Biochemist: The target is the HTH IS21-type domain-containing protein from Arsenophonus nasoniae, with this sequence: MLTKEIFVDIHVRFAQGQSLRKIASELGISRNTVKHHLQQQTMPTYAKRSQQPTKLSPFKPYLLQRIELAKPDWIPATVLFDEVVENGYQGGIAQLRRFVCQLNQALFPK

The starting minibinder is: SMVDVAERVVARAKRNFDKLTIAQLEVILEVFKDMAKQEEDLRDLDRAYDAISDMKDMIKAKQ

A model of the two together, with the target as the first chain:
Amino acid sequence: MLTKEIFVDIHVRFAQGQSLRKIASELGISRNTVKHHLQQQTMPTYAKRSQQPTKLSPFKPYLLQRIELAKPDWIPATVLFDEVVENGYQGGIAQLRRFVCQLNQALFPK
Amino acid sequence: SMVDVAERVVARAKRNFDKLTIAQLEVILEVFKDMAKQEEDLRDLDRAYDAISDMKDMIKAKQ
């Protein structure tokens, strides 16, 4: 089942009056995932669903994986930038540096 | 795998729970959500998401 179809299915079922528990059980996902999708307001804005930071957003899972698997080694932001550009990233390095900084602080807090 | 990476992140977050802020947990949750959009197997990723979300809720309850 595609992730987009699951998102739509959650909202349709919720609009039909199904409980979060029932939706989660029937779709094979957690109640918190159902709640999270509903809190996004049925794709609460066009921009939010389809145009989250779209340039960097497709690469955020890759960046998390790359950083986590490199532990304890540190990867320069320029290296990460080159890698995502090779894979189609069309944004600038400043946006990537800011996100990588935020991600490192979340993964390796002081 | 992506699931294995998510599980590592959860384990480290649990070890560092006293150091984490709500904003930091939200960054992790955003990435897990983006992972779920890219993966067909949502069940195991949902468990990682829920673990981080529960930690965030625990911090909120103390505020």

Structural biologist: Every structure and binding outcome here is computed, and none is measured.

Biochemist: Val5, in the binder's first helix, rests against target Gln65, Glu68 and Leu69. Could V5N weaken the interaction?

Structural biologist: Unlikely; predicted binding stays similar, so we keep the starting design. Asn5 touches only Gln65, but the binder shifts and gains contacts with target Ala106 and Ser57, which may compensate.

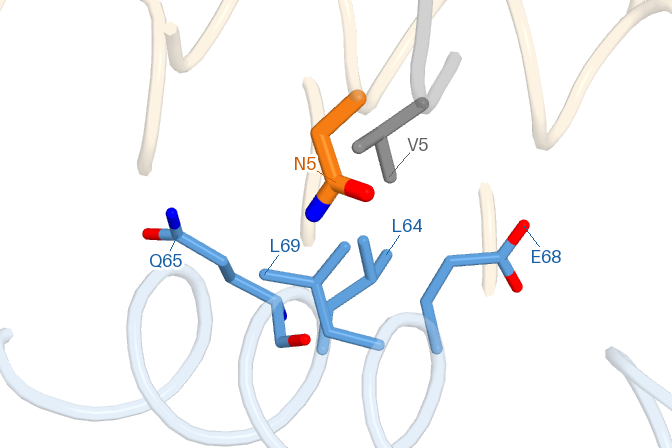
V5N beside target Gln65, Glu68 and Leu69, with old side chains gray, new ones orange and target residues blue in all close-ups. Dashes in these pictures mark polar contacts in a single prediction; the description keeps to bonds found in a majority of the models.

Biochemist: Binder loop residue Glu40 hydrogen-bonds to the backbone of target Met1. Does E40Q compromise binding relative to the running best?

Structural biologist: Yes, the prediction is worse. The binder moves, and Gln40 merely grazes target Gln41. The negative charge may have suited the target's amino terminus.

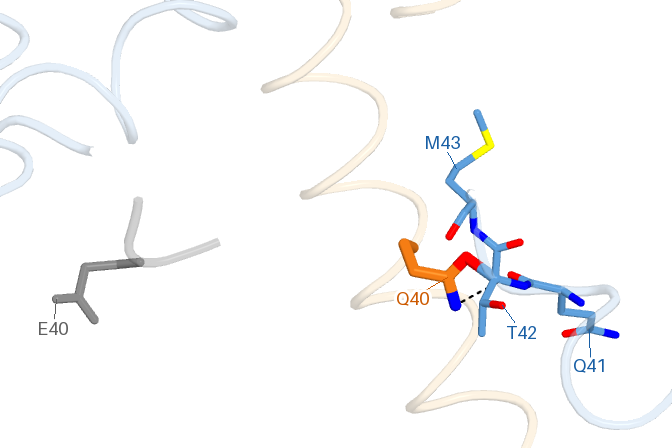
E40Q near target Gln41, Thr42 and Met43, with the old binder superimposed on the new pose.

Biochemist: Asp34, in the binder's second helix, lies against target Pro61. Characterise the outcome of D34T.

Structural biologist: Essentially unchanged predicted binding. Thr34 still meets Pro61 despite some repositioning, so that contact apparently needs no charge.

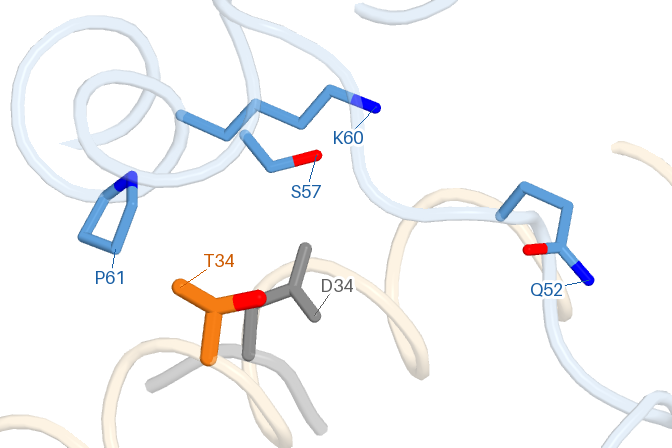
D34T with target Ser57, Lys60 and Pro61.

Biochemist: In the binder's third helix, Tyr49 leans on and hydrogen-bonds to target His36, while Asp50 hydrogen-bonds to target Ser30. Could Y49L/D50G weaken the interaction?

Structural biologist: Unlikely; it should stay similar. The binder resettles with neither new residue in lasting contact, suggesting those hydrogen bonds contribute little.

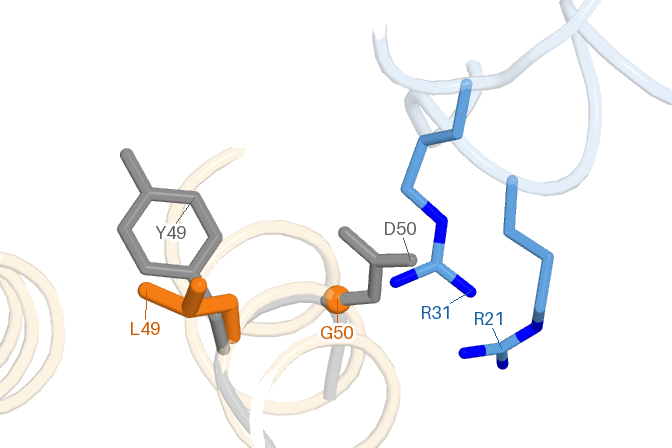
Y49L/D50G with target Arg21 and Arg31, the old binder superimposed on the new pose.

Biochemist: Binder Lys19, in the first helix, touches target Pro109 and Lys110. Binder Gln38, in the second, touches Pro61 and hydrogen-bonds to the Pro58 backbone. Does K19Y/Q38T compromise binding?

Structural biologist: Yes, severely in the prediction. No reliable binding arrangement emerges. Threonine may be too short for that backbone bond, but either substitution could be responsible.

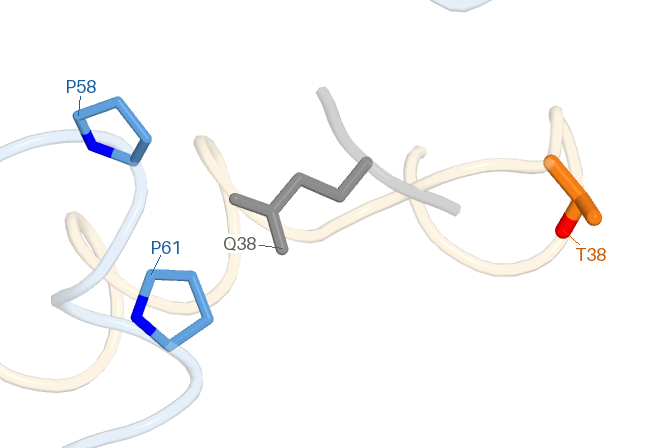
Q38T near target Pro58 and Pro61, with the variant overlaid on the earlier pose.

Biochemist: Met2, early in the binder's first helix, contacts target Pro61 and Gln65. How would you characterise M2I?

Structural biologist: Computed binding is about the same. The binder shifts and Ile2 retains only Gln65, so reaching Pro61 from here seems optional.

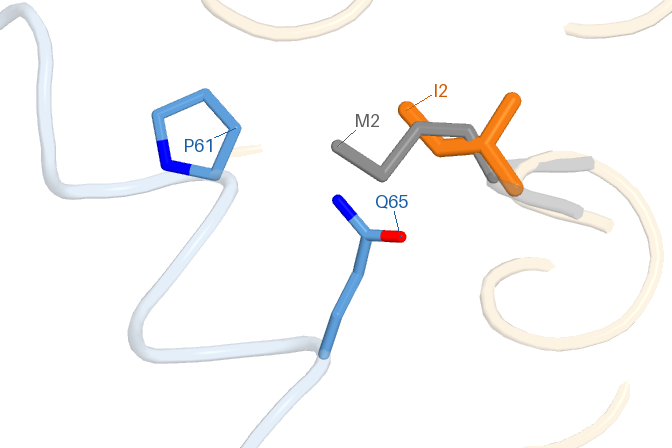
M2I with target Pro61 and Gln65.

Biochemist: The binder's terminal Ser1 brushes target Gln65, and Gln38 still bonds to Pro58. Could S1Y/Q38E weaken the interaction?

Structural biologist: Yes, it likely weakens it. The binder moves, and neither new residue holds a contact. Glutamate normally cannot donate a hydrogen bond to a backbone carbonyl, a plausible cause, though Tyr1 may contribute.

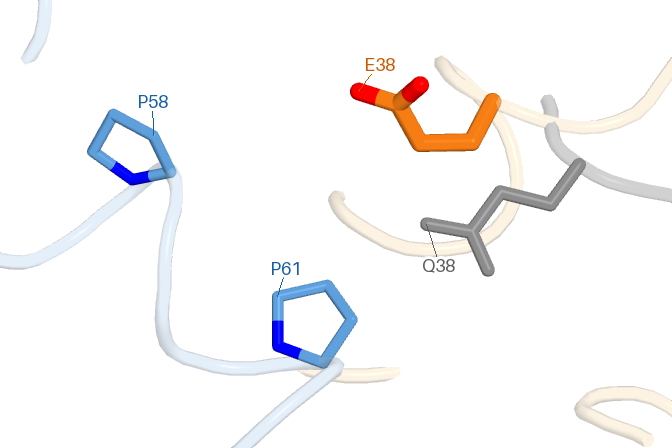
Q38E with target Pro58 and Pro61.

Biochemist: Arg12, in the binder's first helix, forms a salt bridge with target Glu68 and touches Phe108 and the similarly charged Lys71. Binder Glu40 bonds to Met1. Does R12V/E40Q compromise binding?

Structural biologist: Yes, the predicted loss is large, with no dependable placement of the binder. E40Q alone is less damaging, so losing arginine's charge and reach probably adds to the harm.

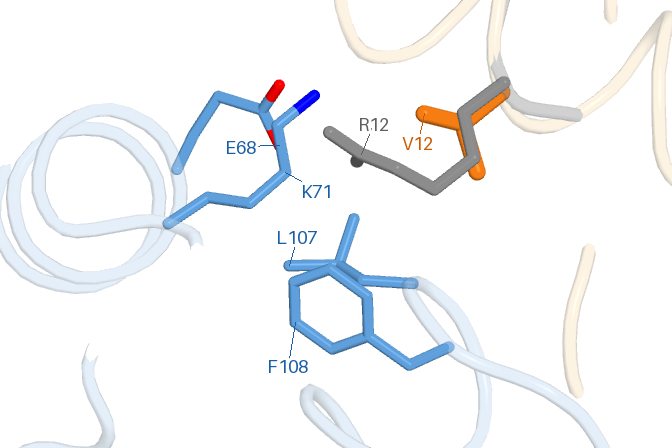
R12V near target Glu68, Lys71 and Phe108, with the variant overlaid on the earlier pose.

Biochemist: Lys37, in the binder's second helix, has no persistent target contact. Characterise the outcome of K37D.

Structural biologist: Improved predicted binding, making this the running best. Asp37 has no persistent partner either, so contacts don't explain the gain. A negative charge may simply suit nearby target Arg49 better than a positive one.

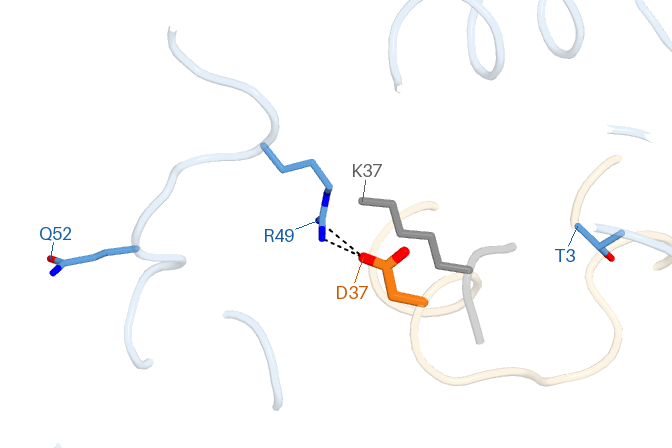
K37D with target Thr3, Arg49 and Gln52.

Biochemist: Take binder Gln38 alone, with its bond to the target's Pro58 backbone. Could Q38A weaken the interaction?

Structural biologist: Yes, it likely does. Ala38 loses hold of the target. This isolates position 38 and suggests that glutamine's long, hydrogen-donating side chain matters.

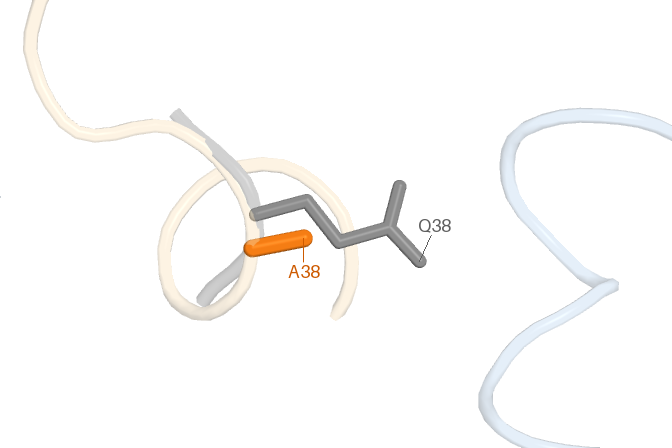
Q38A, with the old binder superimposed on the new pose and no target residue close enough to draw.

Biochemist: Gln24, in the binder's second helix, touches target Gln105 and Ala106 and hydrogen-bonds to the Gln105 backbone. Lys56, in the third, has no regular partner. Does Q24N/K56E compromise binding relative to the running best?

Structural biologist: No, it's a predicted improvement and becomes the running best. Asn24 keeps only Ala106, and Glu56 has no partner. The binder shifts: Arg12 gains a hydrogen bond to the target's Leu107 backbone, Met2 reaches Leu64 and Val31 reaches Pro61, while Arg8 and Val27 give up some contact. The new seating may help, but neither substitution can be credited alone.

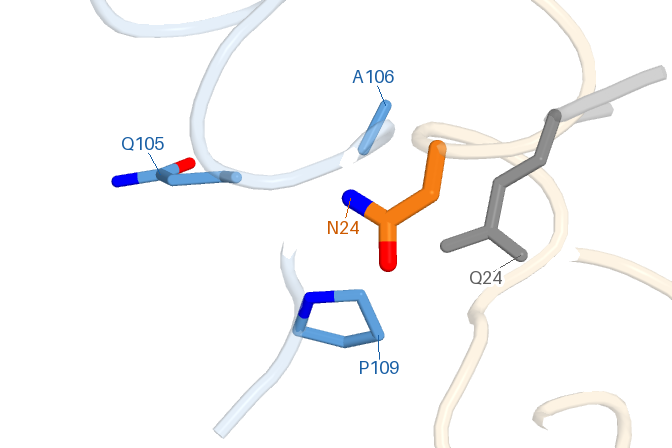
Q24N with target Gln105, Ala106 and Pro109.

Biochemist: Binder Asp50 now hydrogen-bonds to target Ser30 and Asn32. What is the outcome of D50Y?

Structural biologist: Unchanged binding is predicted. Tyr50 lies against Ser30 without those bonds, again suggesting they are dispensable.

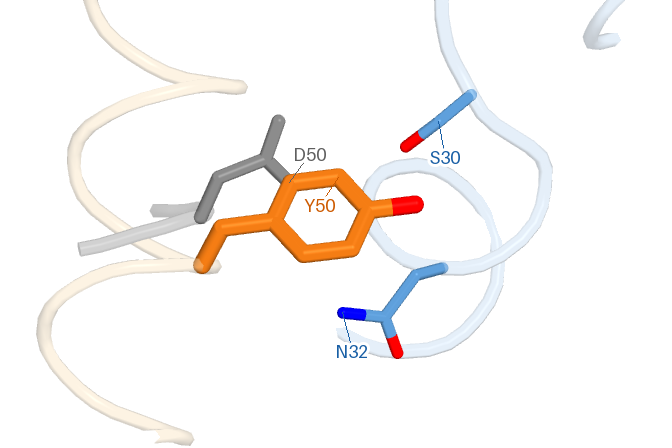
D50Y with target Ser30 and Asn32.

Biochemist: Binder Met2 sits against target Pro61, Leu64 and Gln65, and Gln38 retains its Pro58 bond. Could M2F/Q38M weaken the interaction?

Structural biologist: Yes, it likely weakens it. Phe2 keeps the same neighbours, whereas Met38 only skims Pro61. Methionine has the length but no donor group, making the lost bond the likelier, though unisolated, cause.

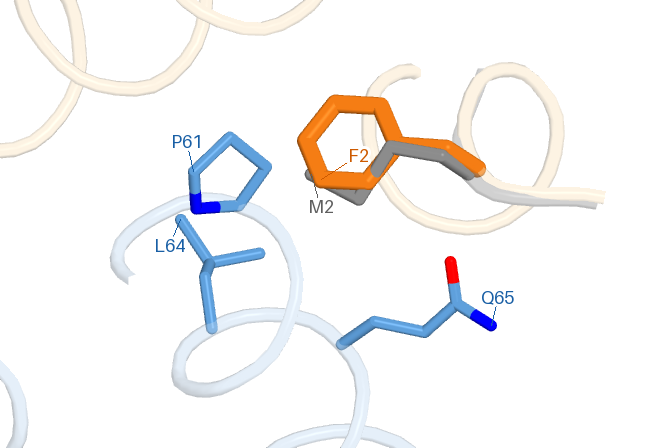
M2F with target Pro61, Leu64 and Gln65.

Biochemist: Binder Met2 has those same partners, and Asn24 touches target Ala106. Does M2Q/N24H compromise binding?

Structural biologist: No, it matches the running best in the prediction. Gln2 makes only glancing contacts, while His24 meets Gln105 and Ala106. Both positions may be tolerant, or the effects may cancel.

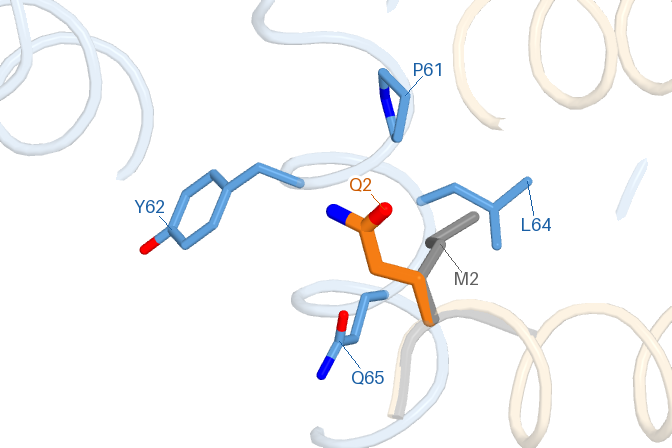
M2Q with target Pro61, Tyr62, Leu64 and Gln65.

Biochemist: Binder Glu40 now just brushes target Thr3, and Tyr49 rests on Thr33 and His36. Characterise E40D/Y49F.

Structural biologist: Little change in computed binding. Asp40 has no stable contact but preserves the charge. Phe49 keeps both partners, so the hydroxyl seems unnecessary.

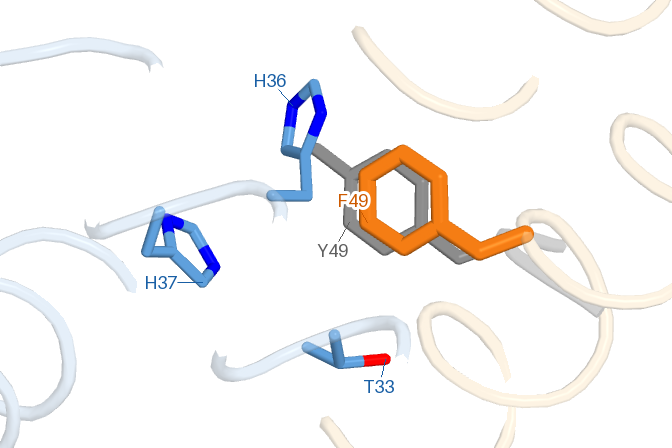
Y49F with target Thr33, His36 and His37.

Biochemist: Arg8, in the binder's first helix, is modelled here in a salt bridge with target Glu68. Could R8Y weaken the interaction?

Structural biologist: Unlikely; it should stay similar. Tyr8 hardly reaches Glu68, but binder Arg12 also pairs with that glutamate and may suffice.

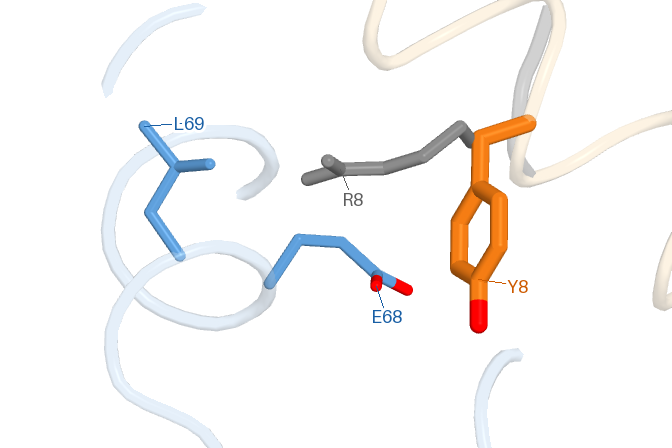
R8Y with target Glu68 and Leu69.

Biochemist: Glu30, in the binder's second helix, forms a salt bridge with target Arg49, hydrogen-bonds to Ser50 and touches Gln51. Does E30D compromise binding?

Structural biologist: No, the prediction matches the running best. Asp30 pairs with target Lys60 instead, so one positive partner apparently replaces another.

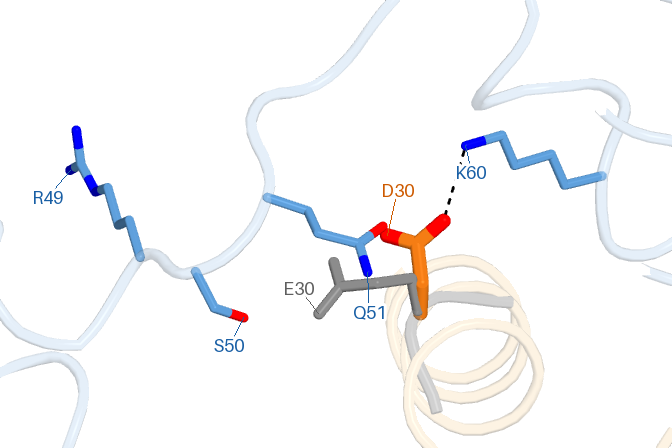
E30D with target Arg49, Ser50, Gln51 and Lys60.

Biochemist: Val27, in the same binder helix, nestles against target Gln102 and Leu103. Characterise the outcome of V27Y.

Structural biologist: Impaired predicted binding. Tyr27 trades Leu103 for Phe99, and binder Asp46 loses a hydrogen bond to target Ser30. The ring is probably too bulky for valine's niche.

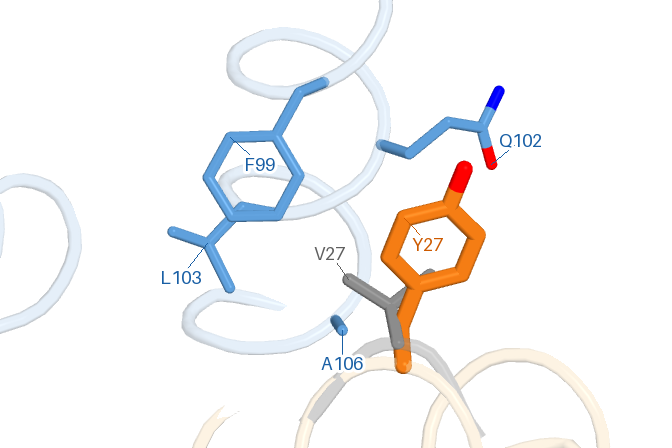
V27Y with target Phe99, Gln102, Leu103 and Ala106.

Biochemist: Binder Tyr49 still rests on target Thr33 and His36. Could Y49S weaken the interaction?

Structural biologist: Unlikely; similar binding is expected. Ser49 touches Asn32 and Thr33, so even the ring appears optional.

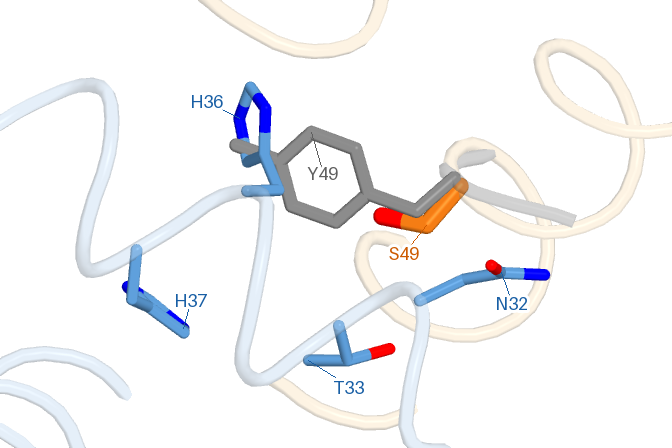
Y49S with target Asn32, Thr33, His36 and His37.

Biochemist: Which design comes out best overall?

Structural biologist: The one carrying Q24N/K37D/K56E, predicted to bind far better than the start, with a confidently modelled interface. Its sequence is: SMVDVAERVVARAKRNFDKLTIANLEVILEVFKDMADQEEDLRDLDRAYDAISDMEDMIKAKQ

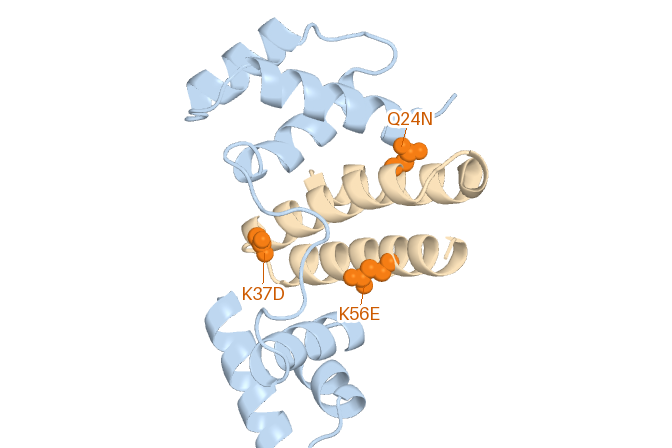
The final complex, with the target pale blue, the binder pale orange and the substituted side chains as orange spheres.

Biochemist: What does this target want from a binder?

Structural biologist: The predictions favor a glutamine at binder position 38, bonding to the target's Pro58 backbone; every variant replacing it fares worse. They favor a compact hydrophobic residue at 27, against Leu103, and probably arginine at 12, engaging Glu68 and the Leu107 backbone, though that position is never changed alone. Binder Val9, Leu20, Ile28, Val31 and Met35 supply nonpolar contact around target Pro61, Leu64, Phe99, Ala106 and Leu107, but go untested.

Acidic side chains appear to suit the region around target Arg49, which forms salt bridges with binder Glu30, Asp34 and Asp37 in the final model. Asn24 and Glu56 are supported only as a pair, while positions 2, 5, 8, 49 and 50 look permissive. The predictions argue against a bulky ring at 27, lysine at 37, neutralising Glu40 to glutamine, and giving up the hydrogen-bond donor at 38.